Study guide: a minibinder against an AMIN-like domain

The surface the binder covers is made mostly of strands and loops, with a short helical stretch beside them. It offers greasy patches, backbone open to strand pairing, and a few charged side chains. It belongs to the AMIN-like domain-containing protein from a Gemmatimonadota bacterium, and the binder is a minibinder of 64 residues. Everything reported here, structures and outcomes alike, is computed rather than measured.

Target sequence: MTEVDYGEFDPSEVALSMPWTRNTISRDPDPEDAPARLTDVSTSRSRGYDRVVFSFSPELPGYRFTQTAESGGGCDGTEPLSDAPGHVVVEFTRAVSNEGGSPLVGDRNRSTDFPALADAVQACDQDDTVRWLLGTSGVVDYRILEIMGEPRLVVDLRHP
Starting binder sequence: MIRVERYEPYVTVTLTDDDDDDDASVALVFFSGRSRFRVDLGGRTYEADVRRRNGRWDVSVRRL

Predicted starting complex, target first:
Amino acid sequence: MTEVDYGEFDPSEVALSMPWTRNTISRDPDPEDAPARLTDVSTSRSRGYDRVVFSFSPELPGYRFTQTAESGGGCDGTEPLSDAPGHVVVEFTRAVSNEGGSPLVGDRNRSTDFPALADAVQACDQDDTVRWLLGTSGVVDYRILEIMGEPRLVVDLRHP
Amino acid sequence: MIRVERYEPYVTVTLTDDDDDDDASVALVFFSGRSRFRVDLGGRTYEADVRRRNGRWDVSVRRL
Repeated sequence: MTEVDYGEFDPSEVALSMPWTRNTISRDPDPEDAPARLTDVSTSRSRGYDRVVFSFSPELPGYRFTQTAESGGGCDGTEPLSDAPGHVVVEFTRAVSNEGGSPLVGDRNRSTDFPALADAVQACDQDDTVRWLLGTSGVVDYRILEIMGEPRLVVDLRHP
Repeated sequence: MIRVERYEPYVTVTLTDDDDDDDASVALVFFSGRSRFRVDLGGRTYEADVRRRNGRWDVSVRRL
């Protein structure tokens, strides 16, 4: 395995040429890995898209992205956790976002006044499953980028 | 249709449903190993298996 230098390369520039989708994309977890730790979620607004970055250690988990109108509830509940008109539901499998019950991500419920992203909410962190709800301004296109060296999952939400 | 665009240091795998002019793609950057991901497209599920070996990208896609 060759160590890669990330110095002047910006991986997020790769996403600028990718097509947009509304289709479900998923990845099974590696069964031999310990659960990945979700340690940070960042949100930002750029020209033409909003970006959410999920940071993991030591490697990426399984994931499933689904576009839906309904937010769904928490781990076992059905009460909506977001009243946005659309949602990209992000489920991480073989993943945890706590240590001994203490959350690893500080801001787990944030409202954004971005053109596509209205809110970002951690819906569940239980049974090696972490679910986040990306509340959107309606049905939006998205794209994803897997970064392995510094494990991150980058999600862009296209401005309407 | 399946398009694979290889750029250093990344690869983009794009699947296209020509009937609906619909796409889905995933980009992978700086990995040494493997990613297997699935895309639901045109009522079908596809699985892409992407591996980096000896500085080269190996990509295969199959319909499940």

In the starting model, the binder's third strand pairs through its backbone with the target's Ile144, Glu146 and Met148, and its fourth strand pairs with Thr24 and Ser26. Binder Val29 nestles against the target's Phe9, Pro11 and Leu145, while binder Arg38 forms a salt bridge with the target's Asp28. Whether any of these designs really binds is unknown. "The baseline" means the best design so far, at first this one; only a design predicted to be better replaces it.

Problem: Good or bad for binding: Tyr7His + Asp23Ser + Asp40Glu? Position 7 lies in a loop, 23 in the third strand and 40 in the fourth.

Solution: Good, by prediction, and this design becomes the baseline. Glu40 keeps Asp40's backbone pairing and packing with the target's Thr24, and adds a salt bridge to its Arg64. Ser23 gives up Asp23's contact with Pro19 but keeps the backbone hydrogen bonds to Thr21 and Asn23. His7 lightly touches Ser17, where Tyr7 had no steady partner. Opposite charges probably favor Glu40, but the three swaps are not tested apart.

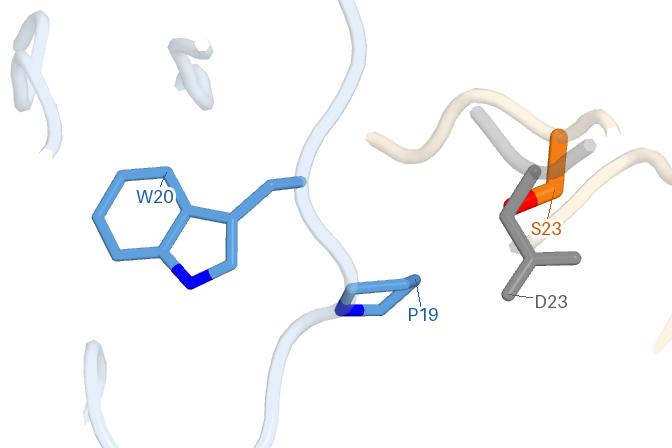
Asp23Ser, with the old side chain in gray, the new one in orange, and the target's Pro19 and Trp20 in blue. Only one of the repeated predictions is pictured each time, with dashes for its possible hydrogen bonds; the description keeps to bonds found in a majority of the models.

Problem: Is the Arg38Val + Glu40Arg variant predicted to strengthen or weaken binding to the target? Both positions are in the fourth strand.

Solution: Predicted to weaken it, so the baseline stays. Arg38 pairs with Ser26 through its backbone and forms a salt bridge with Asp28; Val38 keeps only the pairing. Arg40 still pairs with Thr24 but loses Glu40's salt bridge to Arg64. A likely reason is charge: Val38 has none to offer Asp28, and Arg40 carries the same sign as Arg64.

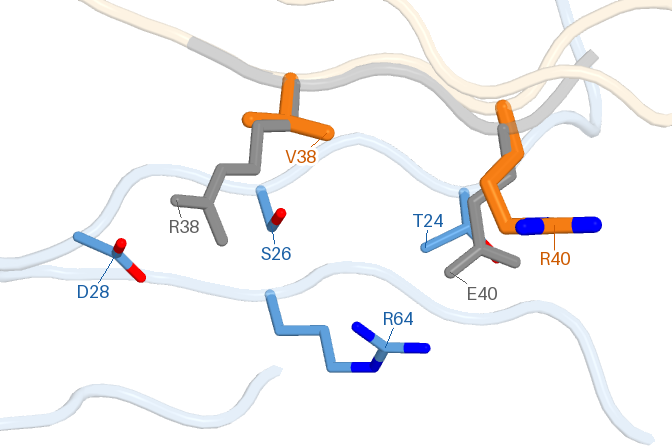
Arg38Val + Glu40Arg beside the target's Thr24, Ser26, Asp28 and Arg64.

Problem: Is binding to the target worse or better with His7Arg + Arg38Gln? One swap is in the loop, the other in the fourth strand.

Solution: Neither; predicted binding is about the same, and the baseline stays. Gln38 keeps the backbone pairing with Ser26 but, being uncharged, loses the salt bridge to Asp28. Arg7 brushes the target's Glu13 instead of Ser17. Elsewhere, binder Glu5 gains a hydrogen bond to Ser17 and Phe30 reaches Met148, which may offset the loss.

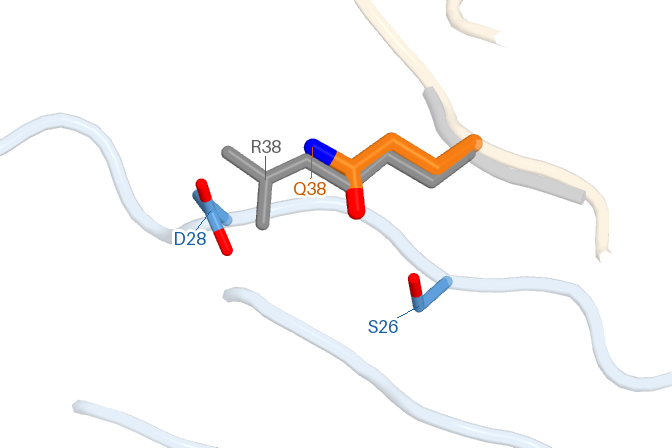
Arg38Gln beside the target's Ser26 and Asp28.

Problem: True or false: the Asp22Tyr + Ala27His + Val39His variant would outperform the baseline in binding the target. The first two positions are in the third strand, the last in the fourth.

Solution: False; it is predicted to underperform by a wide margin, and the baseline stays. Before the swaps, Asp22 hydrogen-bonds to Asn23, Ala27 sits against Met18 and Leu145 while pairing with Ile144 and Glu146, and Val39 grazes Thr24 and Ile25. Afterwards the model cannot place the binder with confidence, so there are no new contacts to read. Large rings replacing small side chains may be part of the trouble, but the swaps are not separated.

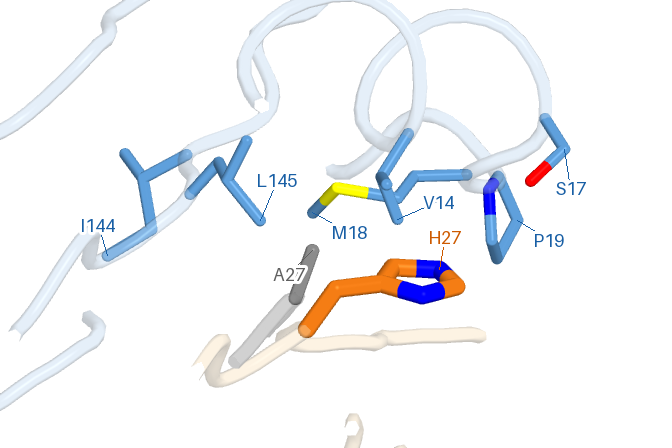
Ala27His beside the target's Val14, Ser17, Met18, Pro19, Ile144 and Leu145.

Problem: Does Ala24Met + Glu40Met help or hurt? Position 24 is in the third strand, 40 in the fourth.

Solution: It hurts, according to the prediction, and the baseline stays. Met24 touches more of the target than Ala24 does, adding Asn23 and Ile25 to Thr21. Yet neighboring Ser23 loses its backbone hydrogen bonds to Thr21 and Asn23, and uncharged Met40 cannot keep the salt bridge to Arg64. The extra greasy contact probably doesn't repay those polar losses.

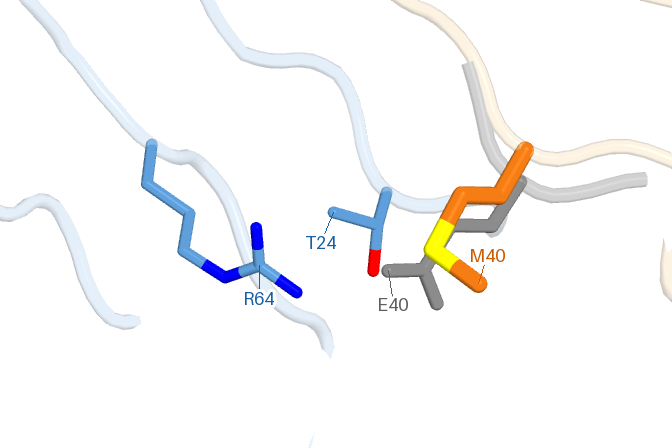
Glu40Met beside the target's Thr24 and Arg64.

Problem: Good or bad for binding: Ser25Val + Phe31Arg + Phe37Leu + Glu40Asp? These fall in the third strand, a loop, and twice in the fourth strand.

Solution: Bad, with a large predicted drop; the baseline stays. Val25 adds Met18 to Ser25's contact with Pro19. Arg31 leaves Met148 for Val4, and Leu37 rests on Arg27, where Phe37 lightly touched several residues. Asp40 keeps its hold on Thr24 but loses the salt bridge to Arg64, perhaps because it is shorter than Glu. Ala27 also loses its pairing with Ile144. No single swap can be blamed.

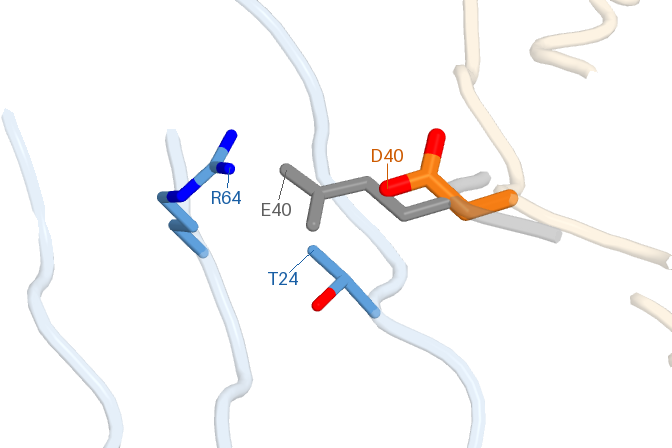
Glu40Asp beside the target's Thr24 and Arg64.

Problem: Is the Val26Ile + Phe30Trp variant predicted to strengthen or weaken binding to the target? Position 26 is in the third strand, 30 in the loop after it.

Solution: Predicted to weaken it; the baseline stays. Phe30 lies against Val4, Tyr6, Phe9 and Ile147, whereas Trp30 meets only Phe9 and Pro11. Ile26 trades Ile25 for Ile144 and keeps Glu146. Ala27 loses its backbone bond to Ile144. Trp30 may simply be too bulky for the site Phe30 fills.

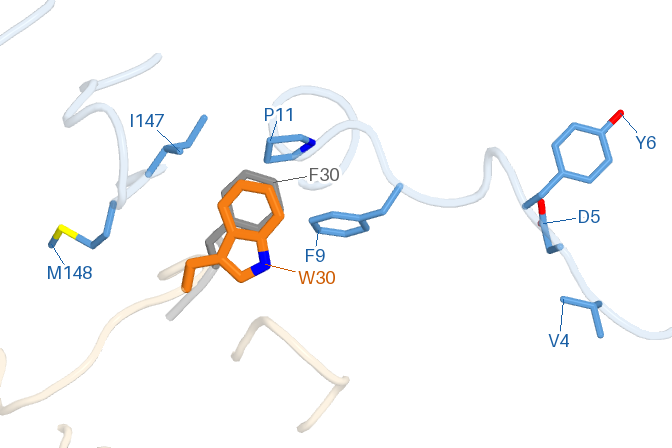
Phe30Trp beside the target's Val4, Asp5, Tyr6, Phe9, Pro11, Ile147 and Met148.

Problem: Is binding to the target worse or better with Ala27Lys + Val29Ile? Both positions are in the third strand.

Solution: Worse, as predicted, and the baseline stays. Lys27 keeps Ala27's contacts and pairing, and adds packing on Val14 and a hydrogen bond to that residue's backbone. Ile29 keeps Val29's partners, Phe9 and Ile147, and adds Leu145. The losses are small: Tyr10's hydrogen bond to Ser17 and Leu41's contact with Asn23. The contacts therefore don't explain the result, a reminder that more contacts need not mean a better prediction.

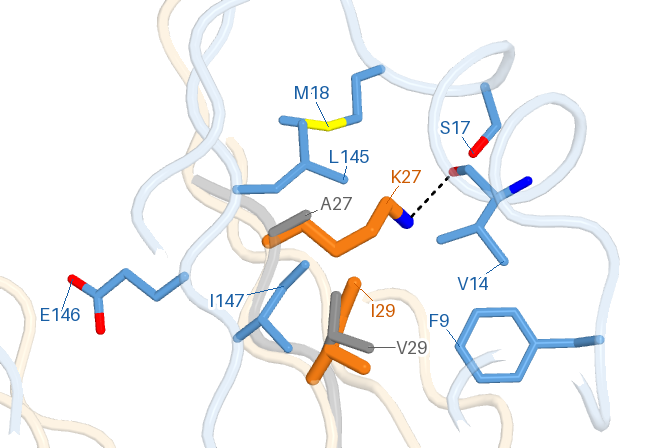
Ala27Lys + Val29Ile beside the target's Phe9, Val14, Ser17, Met18, Leu145, Glu146 and Ile147.

Problem: True or false: the Ala24Leu + Arg36Lys + Glu40Asp variant would outperform the baseline in binding the target. Position 24 is in the third strand, the others in the fourth.

Solution: False; it is predicted to underperform, and the baseline stays. Leu24 reaches Asn23 and Ile25 as well as Thr21, but Ser23 again loses both backbone hydrogen bonds. Asp40 again gives up the salt bridge to Arg64. Lys36 grazes Arg27 just as Arg36 does. A larger side chain at 24 may disturb its neighbor, though Glu40 has changed in both designs that test this.

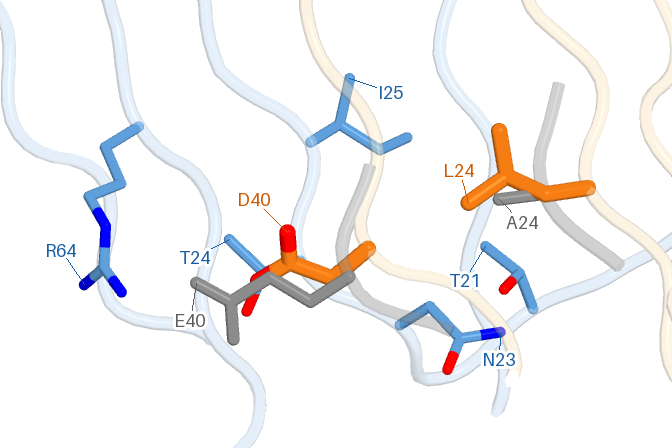
Ala24Leu + Glu40Asp beside the target's Thr21, Asn23, Thr24, Ile25 and Arg64.

Problem: Does His7Asn + Pro9Trp + Val39His help or hurt? Positions 7 and 9 are in the loop, 39 in the fourth strand.

Solution: It hurts badly, by prediction, and the baseline stays. Asn7 loses the light touch on Ser17, Trp9 still sits against Phe9, and His39 grazes Thr24 and Ile25 much as Val39 does. Elsewhere, Ser23 loses its backbone hydrogen bond to Asn23, and Val26 moves off Glu146. These changes look too modest to account for so large a drop.

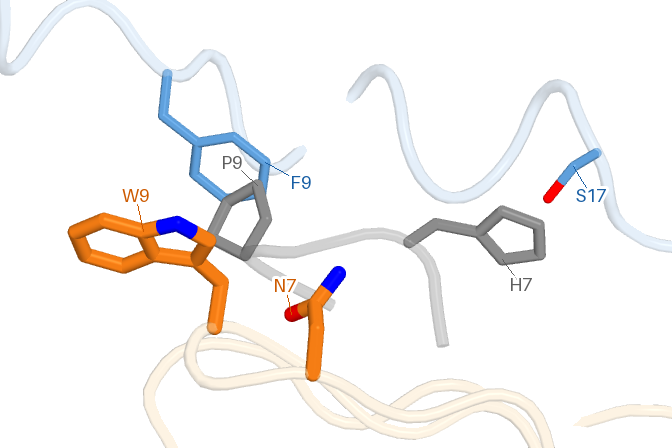
Pro9Trp + His7Asn beside the target's Phe9 and Ser17.

Problem: Good or bad for binding: Ser25Gln + Ser35Gly? Position 25 is in the third strand, 35 in the fourth.

Solution: Bad, and by a large predicted margin; the baseline stays. Ser25 rests on Pro19, while Gln25 only skims Pro19, Trp20 and Thr21. Gly35 loses the slight touch on Glu146. The whole binder shifts, and Asp22 loses its hydrogen bond to Asn23. Gln is much larger than Ser, which may help push the binder out of place, but Ser35Gly could contribute too.

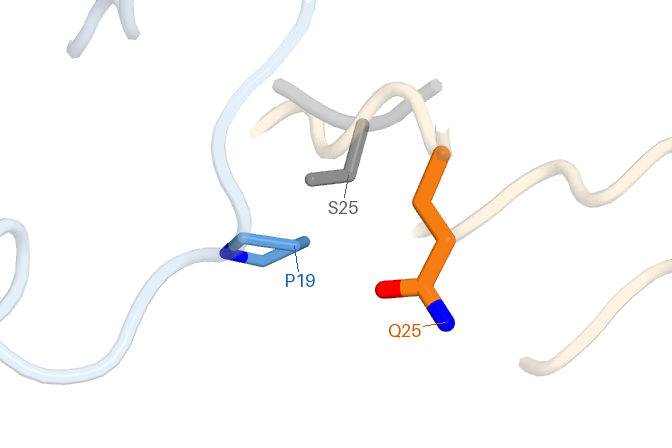
Ser25Gln beside the target's Pro19, with the old binder laid onto the new pose.

Problem: Is the Phe30Tyr + Ser35Arg variant predicted to strengthen or weaken binding to the target? Position 30 is in the loop, 35 in the fourth strand.

Solution: Predicted to strengthen it, so this design becomes the baseline. Tyr30 keeps Phe9 and Ile147, and exchanges Val4 and Tyr6 for Pro11 and Met148. Ser35 hardly made contact; Arg35 forms a salt bridge with Glu146 and packs against Arg27 and Met148. Its attraction to Glu146 probably outweighs the like charge of nearby Arg27. Tyr10's hydrogen bond to Ser17 is lost here as well, so it seems dispensable.

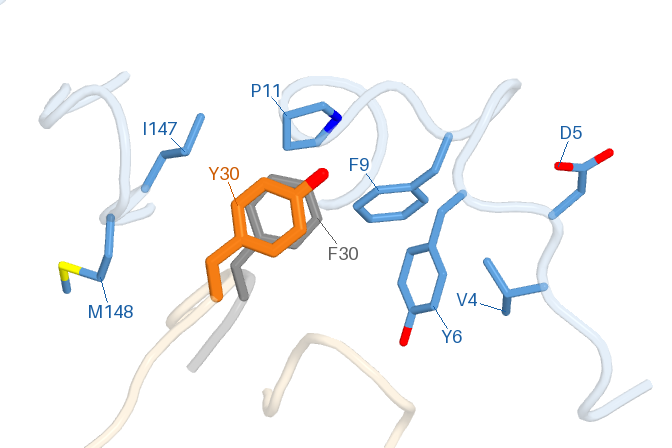
Phe30Tyr beside the target's Val4, Asp5, Tyr6, Phe9, Pro11, Ile147 and Met148.

Problem: Is binding to the target worse or better with Pro9Asp + Thr12Val + Ala27Pro + Tyr30Phe? Positions 9 and 30 are in loops, 12 in the second strand and 27 in the third.

Solution: Much worse, by prediction; the baseline stays. Asp9 keeps Phe9 but loses Tyr6, and Phe30 loses Ile147. Val12 settles on Met18, and Pro27 adds Val14, Ile144 and Leu145 while keeping its pairing with Glu146. Ser23 loses its backbone bond to Asn23. With so many contacts gained, the contacts alone don't explain the fall.

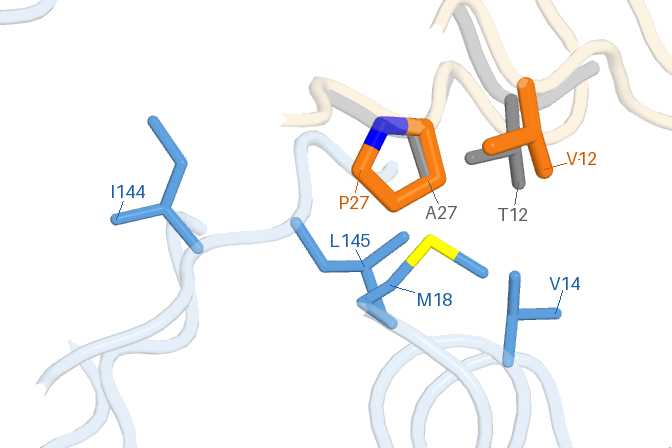
Ala27Pro + Thr12Val beside the target's Val14, Met18, Ile144 and Leu145.

Problem: True or false: the Phe37Asp + Glu40Ile variant would outperform the baseline in binding the target. Both positions are in the fourth strand.

Solution: False; it is predicted to underperform by far, and the baseline stays. Asp37 replaces Phe37's packing on Arg27 with a salt bridge to it. Ile40, however, pairs with Ser26 rather than Thr24, and the binder shifts. Pro9 comes away from Phe9, and Asp22 from Asn23. One new salt bridge apparently cannot make up for the displaced interface.

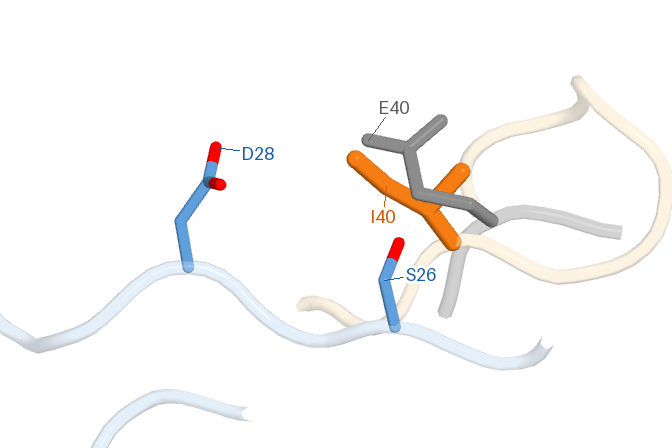
Glu40Ile beside the target's Ser26 and Asp28, with the old binder laid onto the new pose.

Problem: Does Pro9Val + Ala27Ile + Tyr30Val help or hurt? Positions 9 and 30 are in loops, 27 in the third strand.

Solution: It hurts, with a large predicted loss, and the baseline stays. Ile27 gains Val14 and Leu145 alongside Met18, but the backbone pairing with Glu146 disappears. Val30 keeps only Phe9 of Tyr30's four partners, Phe9, Pro11, Ile147 and Met148. Val9 loses Tyr6. Val30 is smaller than Tyr30 and has no ring, which probably costs contact, though the swaps are not separated.

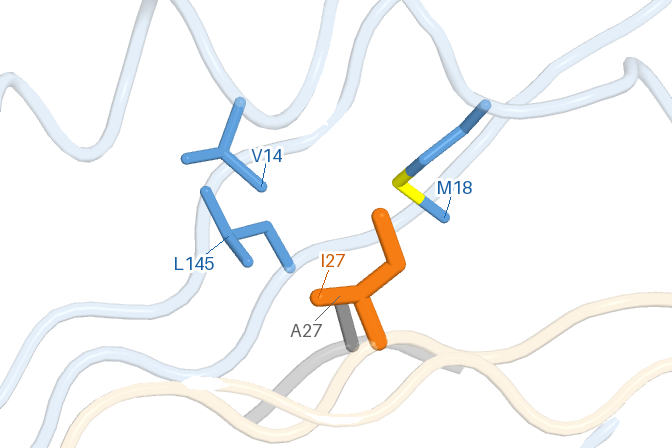
Ala27Ile beside the target's Val14, Met18 and Leu145.

Problem: Good or bad for binding: Pro9Asp + Glu47Arg? Position 9 is in the loop, 47 in the fifth strand.

Solution: Good, by prediction, and this design becomes the baseline. Asp9 only brushes Phe9, where Pro9 sat against both Tyr6 and Phe9. Position 47 has no steady partner before or after. Phe37 gains Glu146, while Ala24 loses Ile25. The contacts don't explain the gain. Still, Pro9Asp also appeared in a far weaker design made from the same baseline, so that swap alone is unlikely to have caused that failure.

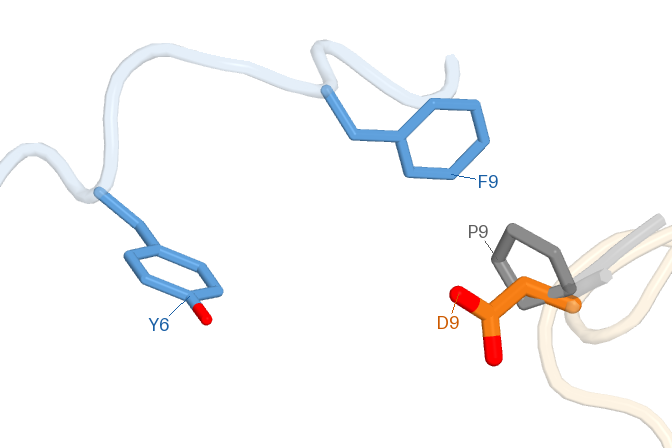
Pro9Asp beside the target's Tyr6 and Phe9.

Problem: Is the Ser32Thr + Arg38Thr + Val39Ile + Ala48Val variant predicted to strengthen or weaken binding to the target? Position 32 is in a loop, 38 and 39 in the fourth strand, and 48 in the fifth.

Solution: Predicted to strengthen it, so this design becomes the baseline. Thr38 keeps the pairing with Ser26 but drops Arg38's salt bridge to Asp28; Arg47 now forms one with Asp28 instead. Ile39 rests firmly on Ile25, which Val39 only grazed, plausibly because it is larger and equally greasy. Positions 32 and 48 touch nothing steadily before or after. The credit cannot be divided among the four.

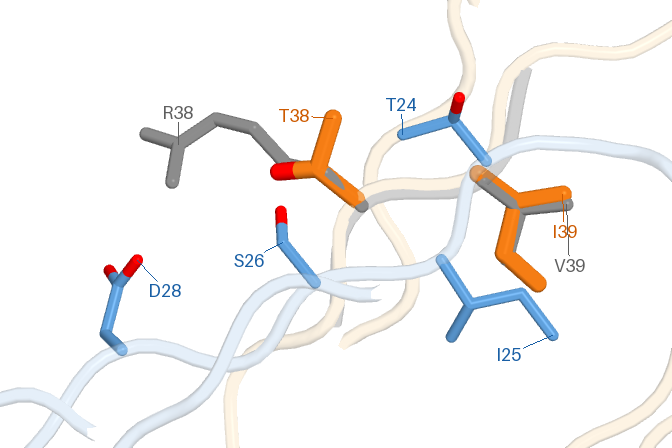
Arg38Thr + Val39Ile beside the target's Thr24, Ile25, Ser26 and Asp28.

This last design is the overall best, predicted to be far better than the start.

Final binder sequence: MIRVERHEDYVTVTLTDDDDDDSASVALVYFTGRRRFTIELGGRTYRVDVRRRNGRWDVSVRRL

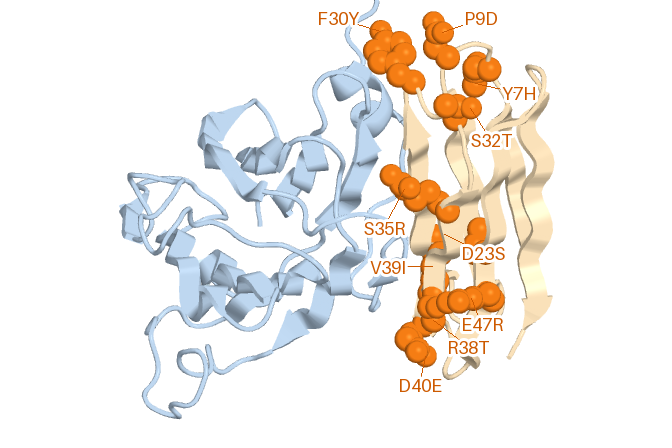
The whole final complex, with the target in pale blue, the binder in pale orange, and side chains that differ from the start as orange spheres.

What does this target want from a binder? The predictions favor two strands that keep their backbone pairing: the third with Glu146 and Met148, the fourth with Thr24, Ser26 and Asp28. Small side chains seem to suit the third strand: Ala at 24 and 27, Ser at 25. Every larger replacement tried there lowers the prediction, even when it adds contacts, though always alongside other swaps. Val29 fills a greasy patch around Phe9, Pro11 and Leu145. Position 30 favors an aromatic ring of moderate size, with Tyr in the best design; Trp and Val both appear in weaker ones.

Charge should match the target. Arg35 suits Glu146, and Asp28 wants a positive partner, which need not be residue 38: in the final model Arg36 and Arg47 serve. Glu40 remains the favored choice at its position, although its salt bridge to Arg64 is absent from the final model. Position 39 favors a greasy side chain, with Ile against Ile25; His appears there only in much weaker designs. Phe37 is best left alone on present evidence. Avoid bulk in the third strand, and avoid trading strand pairing for a few extra contacts. Since every design combines swaps, these remain leanings to test one at a time.